The target is a poly(ADP-ribose) polymerase from the zebra mussel, Dreissena polymorpha, and the sequence used here may be a single domain of it. The binding site centres on a strand at the end of the chain, flanked by helices and a loop.

Target sequence: MLYVSCRKKKEMEQMNGMDGAEEKILFHGTKQDIIESICAENLDMHLAGSNQGAIYGHGTYFATAAKMSNHYTTPDPKSGHRYMLQCRVLVGKWTKGQTDLKRPPEIAESASDGYRKRYNSCVDNVLKPSIFCIFDHVQYYPEYVIEYE

Starting design, a 63-residue minibinder: LELPPKPKGVPAVRVTVRPARPEPGRDAYATTWRPLDEDATRLELLQVRRIATGEVVYRAPPQ

Predicted structure:
């Protein structure tokens, strides 16, 4: 949980330089039963089936505004309440997403150290992102559950 | 008192915020808000209640 996120943050800072993890508070809307599974069983969102699209790649989708994530919520049949996760997300370096991606693309000018570097996330708009697609579940962790009517 | 931030753009006047996992010292709160515009993009906090005790820990002055 927190320990795994700290290690991932350091790794991304080594790869991308200072502030290379680019931590953000982002929102993930999904069904209540999926949120309960994540919170009760400590499952990552990918294993719980909370993957909400493919336009920018086959990953977990987060929004910068809770209003956008609201489109993916469904009222609970018994309470009528909606649920959303507020997550801390290590977005790192990003690029424009593409359909069918299973991992972020390679950075065209990789470092001279002999191995390829990849972006850390894919977005809807490189200059002003509103949606982030994250492929590696250790890059995000749920901090709060938000219940609303 | 340190509260989690209200998610921007949620069009709701009653919002409960709780930790995703139970942790000592991190409470769940019921918050009540007044919308200041039709899309609820601007909100005024009216009340915060600690769920475990029922204690109202903040109440806005009447307008």
């Amino acid at each position: 949980m927190l320990y795994v996120s700290c290690r991932k943050k350091k790794e991304m800072e080594q790869m991308n330089g200072m502030d290379g993890a680019e931590e953000k508070i982002l929102f993930h809307g999904t069904k209540q039963d999926i949120i309960e599974s994540i919170c009760a069983e400590n499952l990552d969102m990918h294993l719980a089936g909370s993957n909400q699209g493919a336009i920018y790649g086959h990953g977990t989708y987060f929004a910068t505004a809770a209003k956008m994530s609201n489109h993916y919520t469904t009222p609970d049949p018994k309470s009528g309440h909606r649920y959303m996760l507020q997550c801390r997300v290590l977005v790192g370096k990003w690029t424009k997403g593409q359909t069918d991606l299973k991992r972020p693309p390679e950075i065209a000018e990789s470092a001279s150290d002999g191995y390829r570097k990849r972006y850390n996330s894919c977005v809807d708009n490189v200059l002003k992102p509103s949606i982030f697609c994250i492929f590696d579940h250790v890059q995000y962790y749920p901090e709060y559950v938000i219940e609303y009517e | 008192l340190e509260l989690p931030p209200k998610p921007k753009g949620v069009p709701a006047v009653r919002v409960t915020v709780r930790p995703a996992r139970p942790e000592p010292g991190r409470d769940a709160y019921a918050t009540t808000w007044r919308p200041l515009d039709e899309d609820a993009t601007r909100l005024e906090l009216l009340q915060v209640r600690r769920i475990a005790t029922g204690e109202v820990v903040y109440r806005a002055p009447p307008q």

The binder's first strand pairs with the target through backbone hydrogen bonds, Thr16 to target Glu147 and Arg18 to target Val145. The loops on either side reach toward target Ala66 and Asn42. All structures and binding effects described here are inferred by computation, not observed in experiments. Each step mutates the parent, meaning the best design so far, and is compared with it.

## Step 1: Pro19→Gly

Pro19, in the binder's first strand, lightly touches target Glu143, Tyr144 and Val145. Replacing it with glycine is predicted to impair binding, and the parent stays. The variant has no reliable pose. Proline restricts the backbone while glycine frees it, so the mutation may loosen the end of the pairing strand.

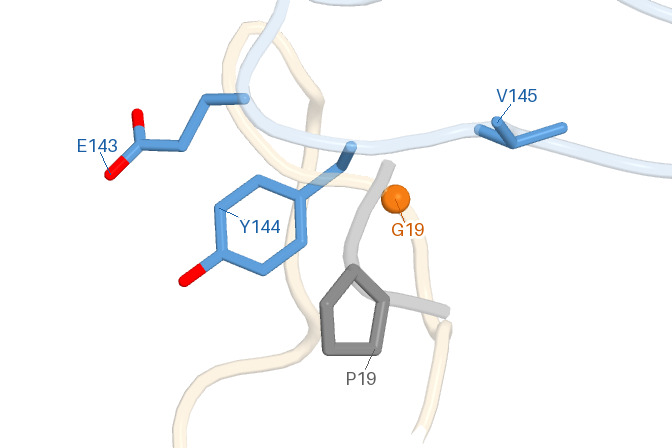
Pro19→Gly is overlaid on the parent's pose near target Glu143, Tyr144 and Val145, with the old side chain gray, the new one orange and target residues blue. Here and below, any dashes link polar atoms that lie close in one sampled model; only those that persist from model to model count as bonds in the text.

## Step 2: Lys8→Asp

Binder loop residue Lys8 forms a backbone hydrogen bond with target Ala66. With aspartate here, the predicted effect is neutral and the parent is retained. A backbone bond needs no particular side chain, which could explain the tolerance, but the variant's pose is too uncertain to tell whether the bond survives.

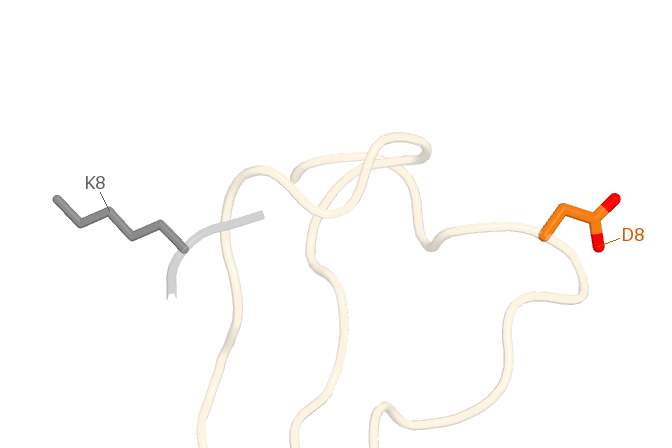
Lys8→Asp is overlaid on the parent's pose, with no target residue close enough to draw.

## Step 3: Arg14→Lys

Arg14, in the binder's first strand, grazes target Glu147, Tyr148 and Glu149. The modelled interface is about as good with lysine, so the parent stands. Lys14 still brushes Glu147 and Tyr148, and keeping a positive charge beside this acidic stretch probably makes the exchange a mild one.

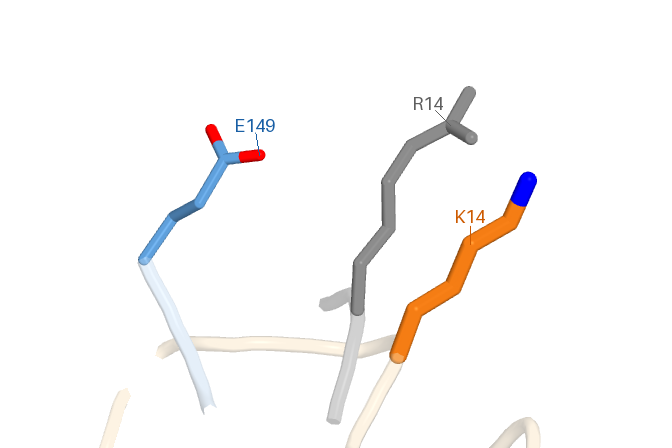
Arg14→Lys is shown beside target Glu149.

## Step 4: Arg26→Phe

From a binder loop, Arg26 makes a salt bridge with target Glu143 and a hydrogen bond to target Tyr144. With phenylalanine the modelled interface deteriorates, and the mutation is dropped. No dependable pose emerges. A phenyl ring has neither a charge nor a hydrogen-bond donor, so losing those polar links is the likely cost.

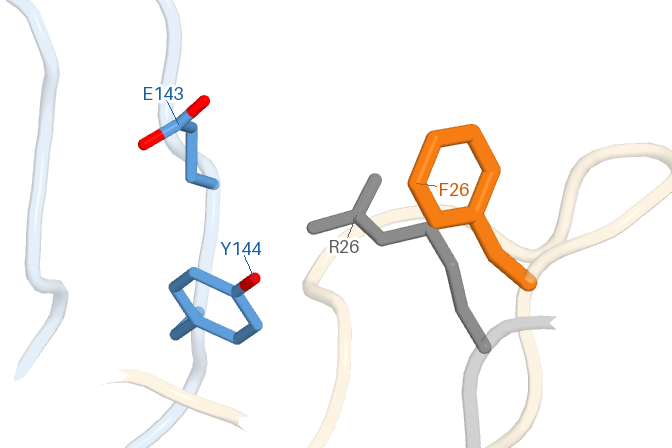
Arg26→Phe is shown with target Glu143 and Tyr144.

## Step 5: Asp39→Asn

Binder loop residue Asp39 makes only glancing contact with target Lys67. Asparagine leaves predicted binding essentially unchanged and is not adopted. The variant cannot be placed with confidence, but the result suggests that this negative charge contributes little.

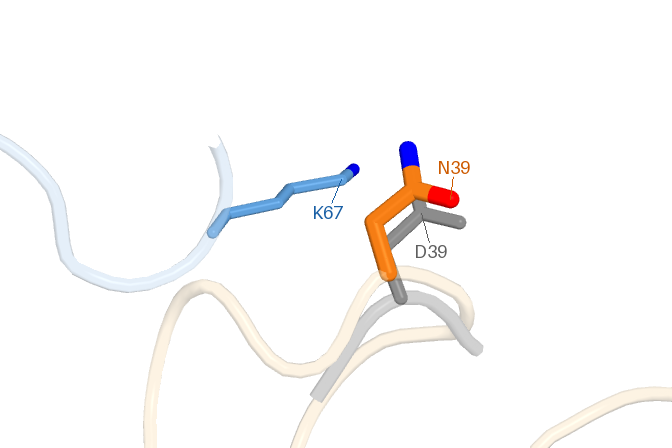
Asp39→Asn is overlaid on the parent's pose near target Lys67.

## Step 6: Val13→Arg

Val13 lies in the binder's first strand without a stable target contact. Arginine here is predicted to improve binding, and this variant becomes the parent. Arg13 makes no stable contact either, but its neighbour Arg14 gains a salt bridge with target Glu149. The benefit may be indirect, through a shift in the strand or added positive charge near the target's acidic end.

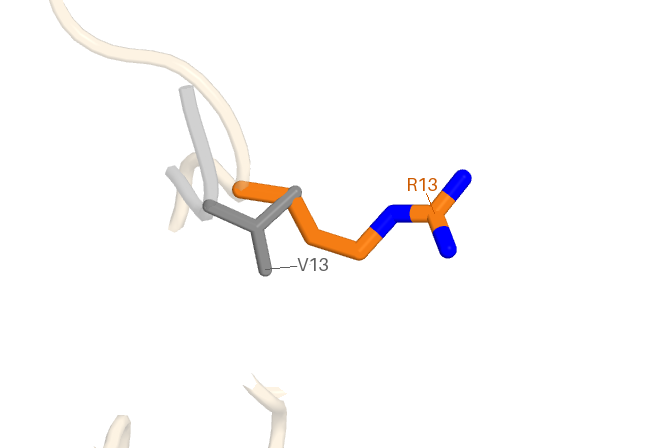
Val13→Arg is shown with no target residue near enough to draw.

## Step 7: Arg49→Thr

Arg49, in the binder's third strand, has no lasting contact with the target. The predicted effect of threonine is negligible, and the parent is kept. Thr49 also stays clear of the target, which probably explains the indifference.

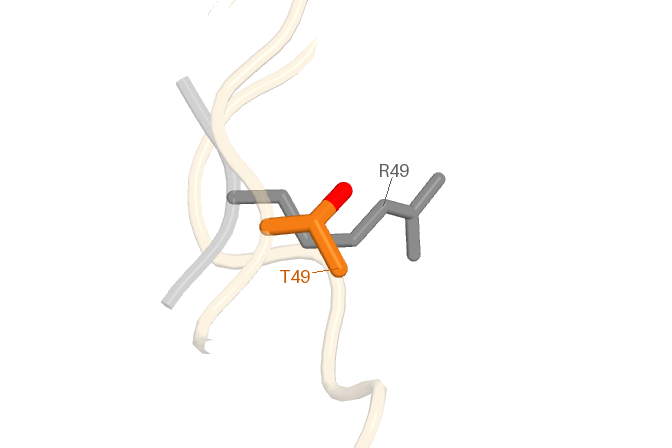
Arg49→Thr appears without any target residue in drawing range.

## Step 8: Ala20→Asp

Just past the pairing strand, binder Ala20 rests against target Pro142 and Glu143 and forms a backbone hydrogen bond with the latter. Aspartate is predicted to impair binding severely and is discarded. The variant lacks a credible pose. A larger, negative side chain probably both crowds this close contact and repels Glu143.

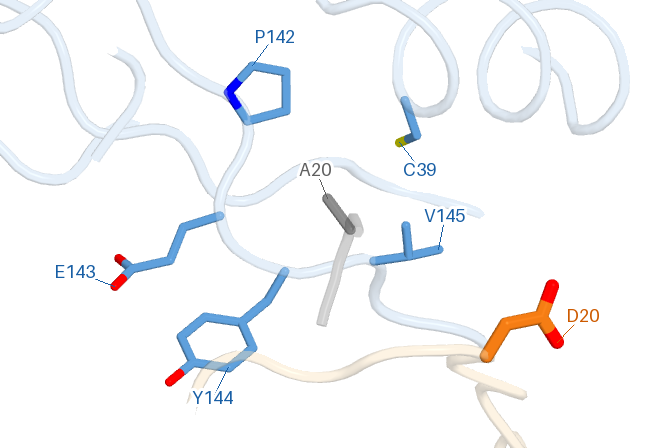
Ala20→Asp is overlaid on the parent's pose among target Cys39, Pro142, Glu143, Tyr144 and Val145.

## Step 9: Lys8→Glu, Val17→Leu, Arg18→Gly, Ala20→Asp

In this parent, Lys8 has a backbone hydrogen bond with target Lys67. In the pairing strand, Val17 leans on target Tyr144, while Arg18 lies against target Val145 and pairs with its backbone. Ala20 holds target Pro142 and Glu143 as before.

The predicted effect is strongly negative, so none of these mutations is kept. No trustworthy pose remains. Ala20→Asp is very damaging alone and could account for the result. Glycine may also weaken the strand, but the other mutations cannot be judged separately.

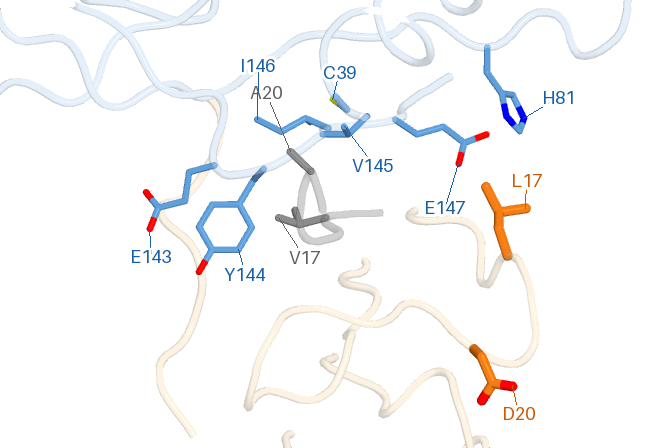
Val17→Leu and Ala20→Asp are overlaid on the parent's pose near target Cys39, His81 and Glu143 through Glu147.

## Step 10: Arg59→Glu

Arg59 belongs to the binder's fourth strand and makes no steady target contact. Reversing its charge hardly alters the modelled interface, and the parent remains. Glu59 does not engage the target either, so charge here seems to matter little on its own.

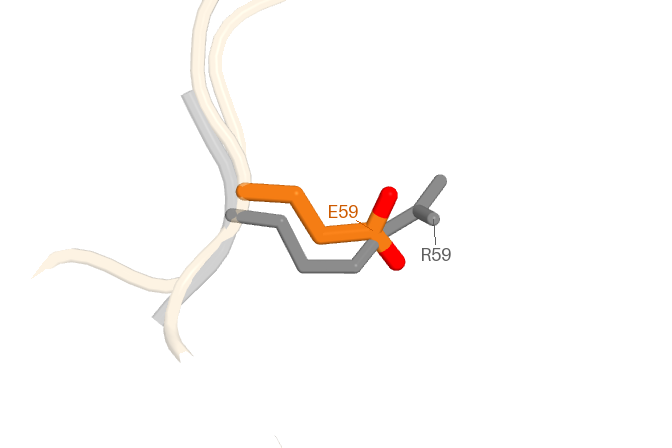
Arg59→Glu is shown with no target residue close by.

## Step 11: Pro4→Arg, Val10→Asp, Arg21→Glu, Arg26→Ser

These are all binder loop positions. Pro4 sits against target Tyr144, and Val10 against target Tyr148. Arg21 skims target Leu2, Cys39, Ala40 and Asn42, and Arg26 donates a hydrogen bond to the backbone of target Glu143.

The modelled interface deteriorates sharply, and the set is rejected. The variant's placement is uncertain. Putting charges in place of nonpolar groups on the tyrosines and removing arginines near an acidic patch are both plausible causes, but no single mutation can be blamed.

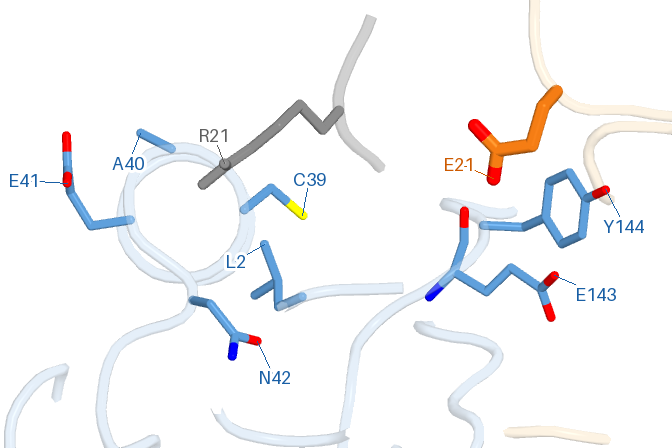
Arg21→Glu is overlaid on the parent's pose near target Leu2, Cys39 through Asn42, Glu143 and Tyr144.

## Step 12: Lys6→Thr

Lys6, in the binder's opening loop, has no persistent target contact. Threonine makes little difference to predicted binding, so the parent carries on. Thr6 also makes no such contact. Elsewhere, Pro4 leaves target Tyr144, Pro7 leaves target Phe27, and Arg14 loses its salt bridge with target Glu149. These contacts therefore seem individually dispensable, which cautions against explaining step 6 by that bridge alone.

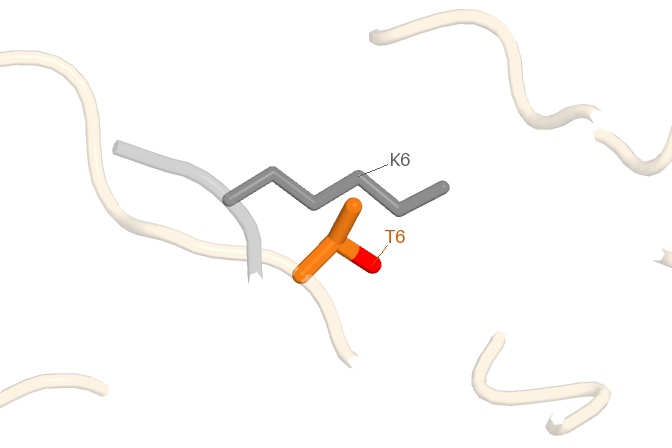
Lys6→Thr is shown with no target residue within drawing distance.

## Step 13: Lys6→Thr, Trp33→Tyr, Leu43→Phe, Arg59→Glu

Lys6 is in the binder's opening loop, and Trp33, Leu43 and Arg59 are in its second, third and fourth strands. None touches the target consistently. Together the mutations are predicted to improve binding greatly, and all pass into the new parent.

The new side chains make no steady target contacts either. However, Pro5 now packs against target Tyr144, Val10 against target Ile146, and Pro11 against target Asn70. Pro7's contact with target Phe27 and Arg14's salt bridge with target Glu149 are lost.

The mutations may adjust the binder's fold so that its opening loop seats better. Lys6→Thr and Arg59→Glu are each neutral alone, which points to the aromatic substitutions or to a combined effect, without singling out any one mutation.

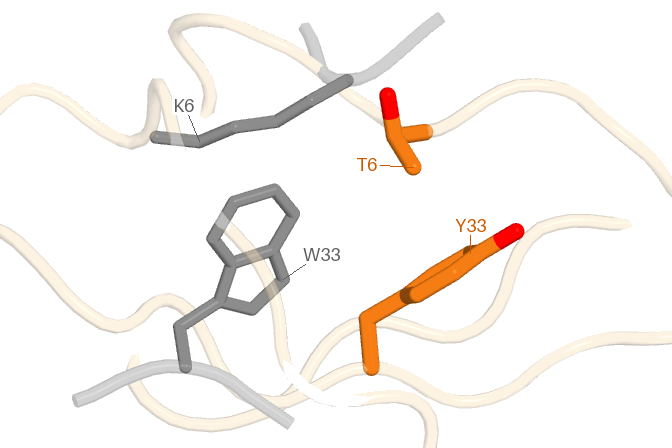
Lys6→Thr and Trp33→Tyr are shown, with no target residue near enough to include.

## Step 14: Pro7→Val

Binder loop residue Pro7 now just brushes target Ile146. With valine the predicted effect is close to nil, and the parent is unchanged. Val7 nestles against target Phe27 and Ile146, and binder Glu38 gains a salt bridge with target Lys67, but binder Val17 loses its contact with Ile146. The gains and the loss may cancel.

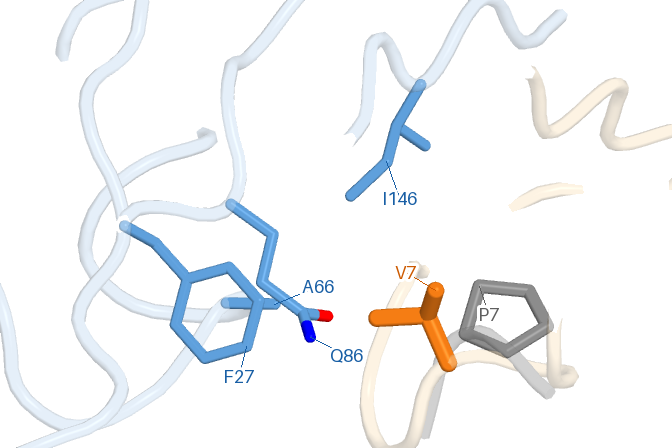
Pro7→Val is shown among target Phe27, Ala66, Gln86 and Ile146.

## Step 15: Pro4→Val, Ala12→Asp, Arg14→Tyr, Arg21→Lys

In the binder's loops, Pro4 contacts target Tyr144, Ala12 contacts target Tyr148, and Arg21 lies against target Ile38 and Asn42. Strand residue Arg14 rests on target Glu149 and pairs with its backbone. This combination is predicted to impair binding markedly and is set aside.

Val4 and Asp12 lose steady contact, Tyr14 only grazes target Glu147 through Glu149, and Lys21 shifts to target Cys39 and Tyr141. Binder Val10 also leaves target Ile146, Pro11 leaves target Asn70, and Arg13 loses its backbone bond to Glu149. The opening loop and the start of the strand appear to peel away, though the responsible mutation is unresolved.

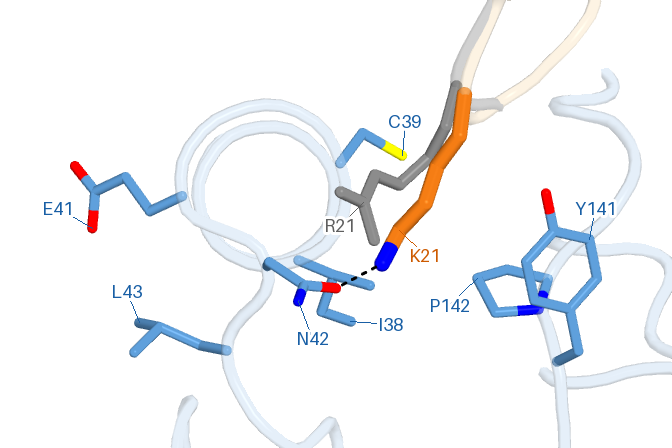
Arg21→Lys is shown with target Ile38, Cys39, Glu41, Asn42, Leu43, Tyr141 and Pro142.

## Step 16: Pro7→Phe, Val10→Gln, Arg18→Lys, Pro19→Leu

In the opening loop, Pro7 lightly touches target Ile146, and Val10 packs against target Ile146 and Tyr148. In the strand, Arg18 pairs with and rests on target Val145 and forms a salt bridge with target Glu147, while Pro19 skims target Glu143 through Val145. The predicted effect is negative, and the parent is retained.

Phe7 reaches target Ala66, Met84, Ile146 and Tyr148. Gln10 touches target Ala66 and Tyr148 and hydrogen-bonds to target Asn70, Leu19 meets target Tyr144, and Arg21 bonds to the backbone of target Ile38. Against this, Lys18 holds Val145 but lacks the salt bridge, Gln10 and Val17 are off Ile146, and Pro11 leaves Asn70. These losses, or the removal of rigid prolines, may outweigh the new contacts.

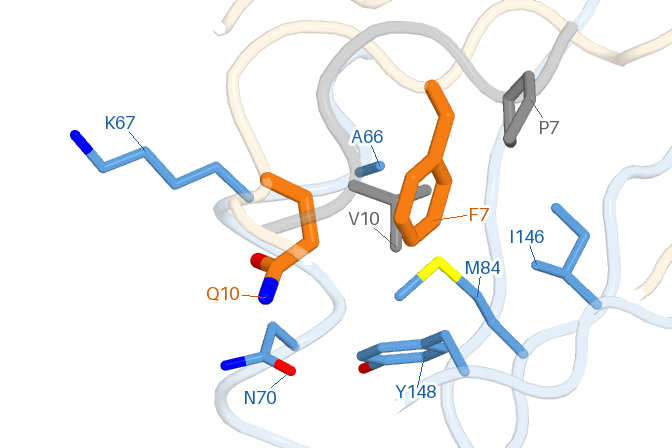
Val10→Gln and Pro7→Phe are shown with target Ala66, Lys67, Asn70, Met84, Ile146 and Tyr148.

## What the target asks of a binder

The best design comes from step 13 and carries Lys6→Thr, Val13→Arg, Trp33→Tyr, Leu43→Phe and Arg59→Glu. Its interface is modelled with confidence, and it is predicted to bind far better than the starting design.

Final sequence: LELPPTPKGVPARRVTVRPARPEPGRDAYATTYRPLDEDATRFELLQVRRIATGEVVYEAPPQ

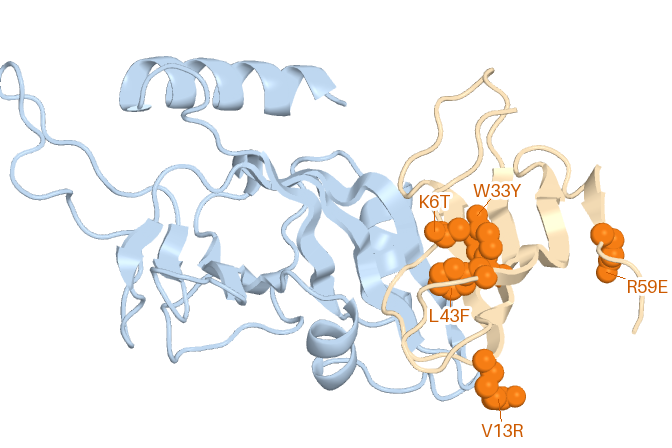
The final complex shows the target in pale blue and the binder in pale orange, with side chains that differ from the start as orange spheres.

The predictions favor a binder that pairs its backbone along the target's last strand: Arg13 and Arg14 with target Glu149, Thr16 with Glu147, Arg18 with Val145, and Ala20 with Glu143. Positive side chains suit this acidic edge, with Arg13 now forming a salt bridge to Glu149 and Arg18 to Glu147.

Compact nonpolar side chains cover the hydrophobic residues. Binder Pro4, Pro5 and Val17 lie on target Tyr144; Val10, Ala12 and Val15 on target Tyr148; and Val10 and Val17 on target Ile146. At the margins, Pro11 meets target Asn70, and Arg21 meets target Ile38 and Asn42.

The predictions also favor keeping Pro19 and a small, uncharged residue at binder position 20. They disfavor glycine at 19, aspartate at 20 and, at least in the starting design, phenylalanine at 26. Acidic residues at binder positions 10, 12 and 21 are suspect, though tested only in combinations. Extra contacts do not guarantee better predicted binding, and positions that make no steady contact with the target can still improve it.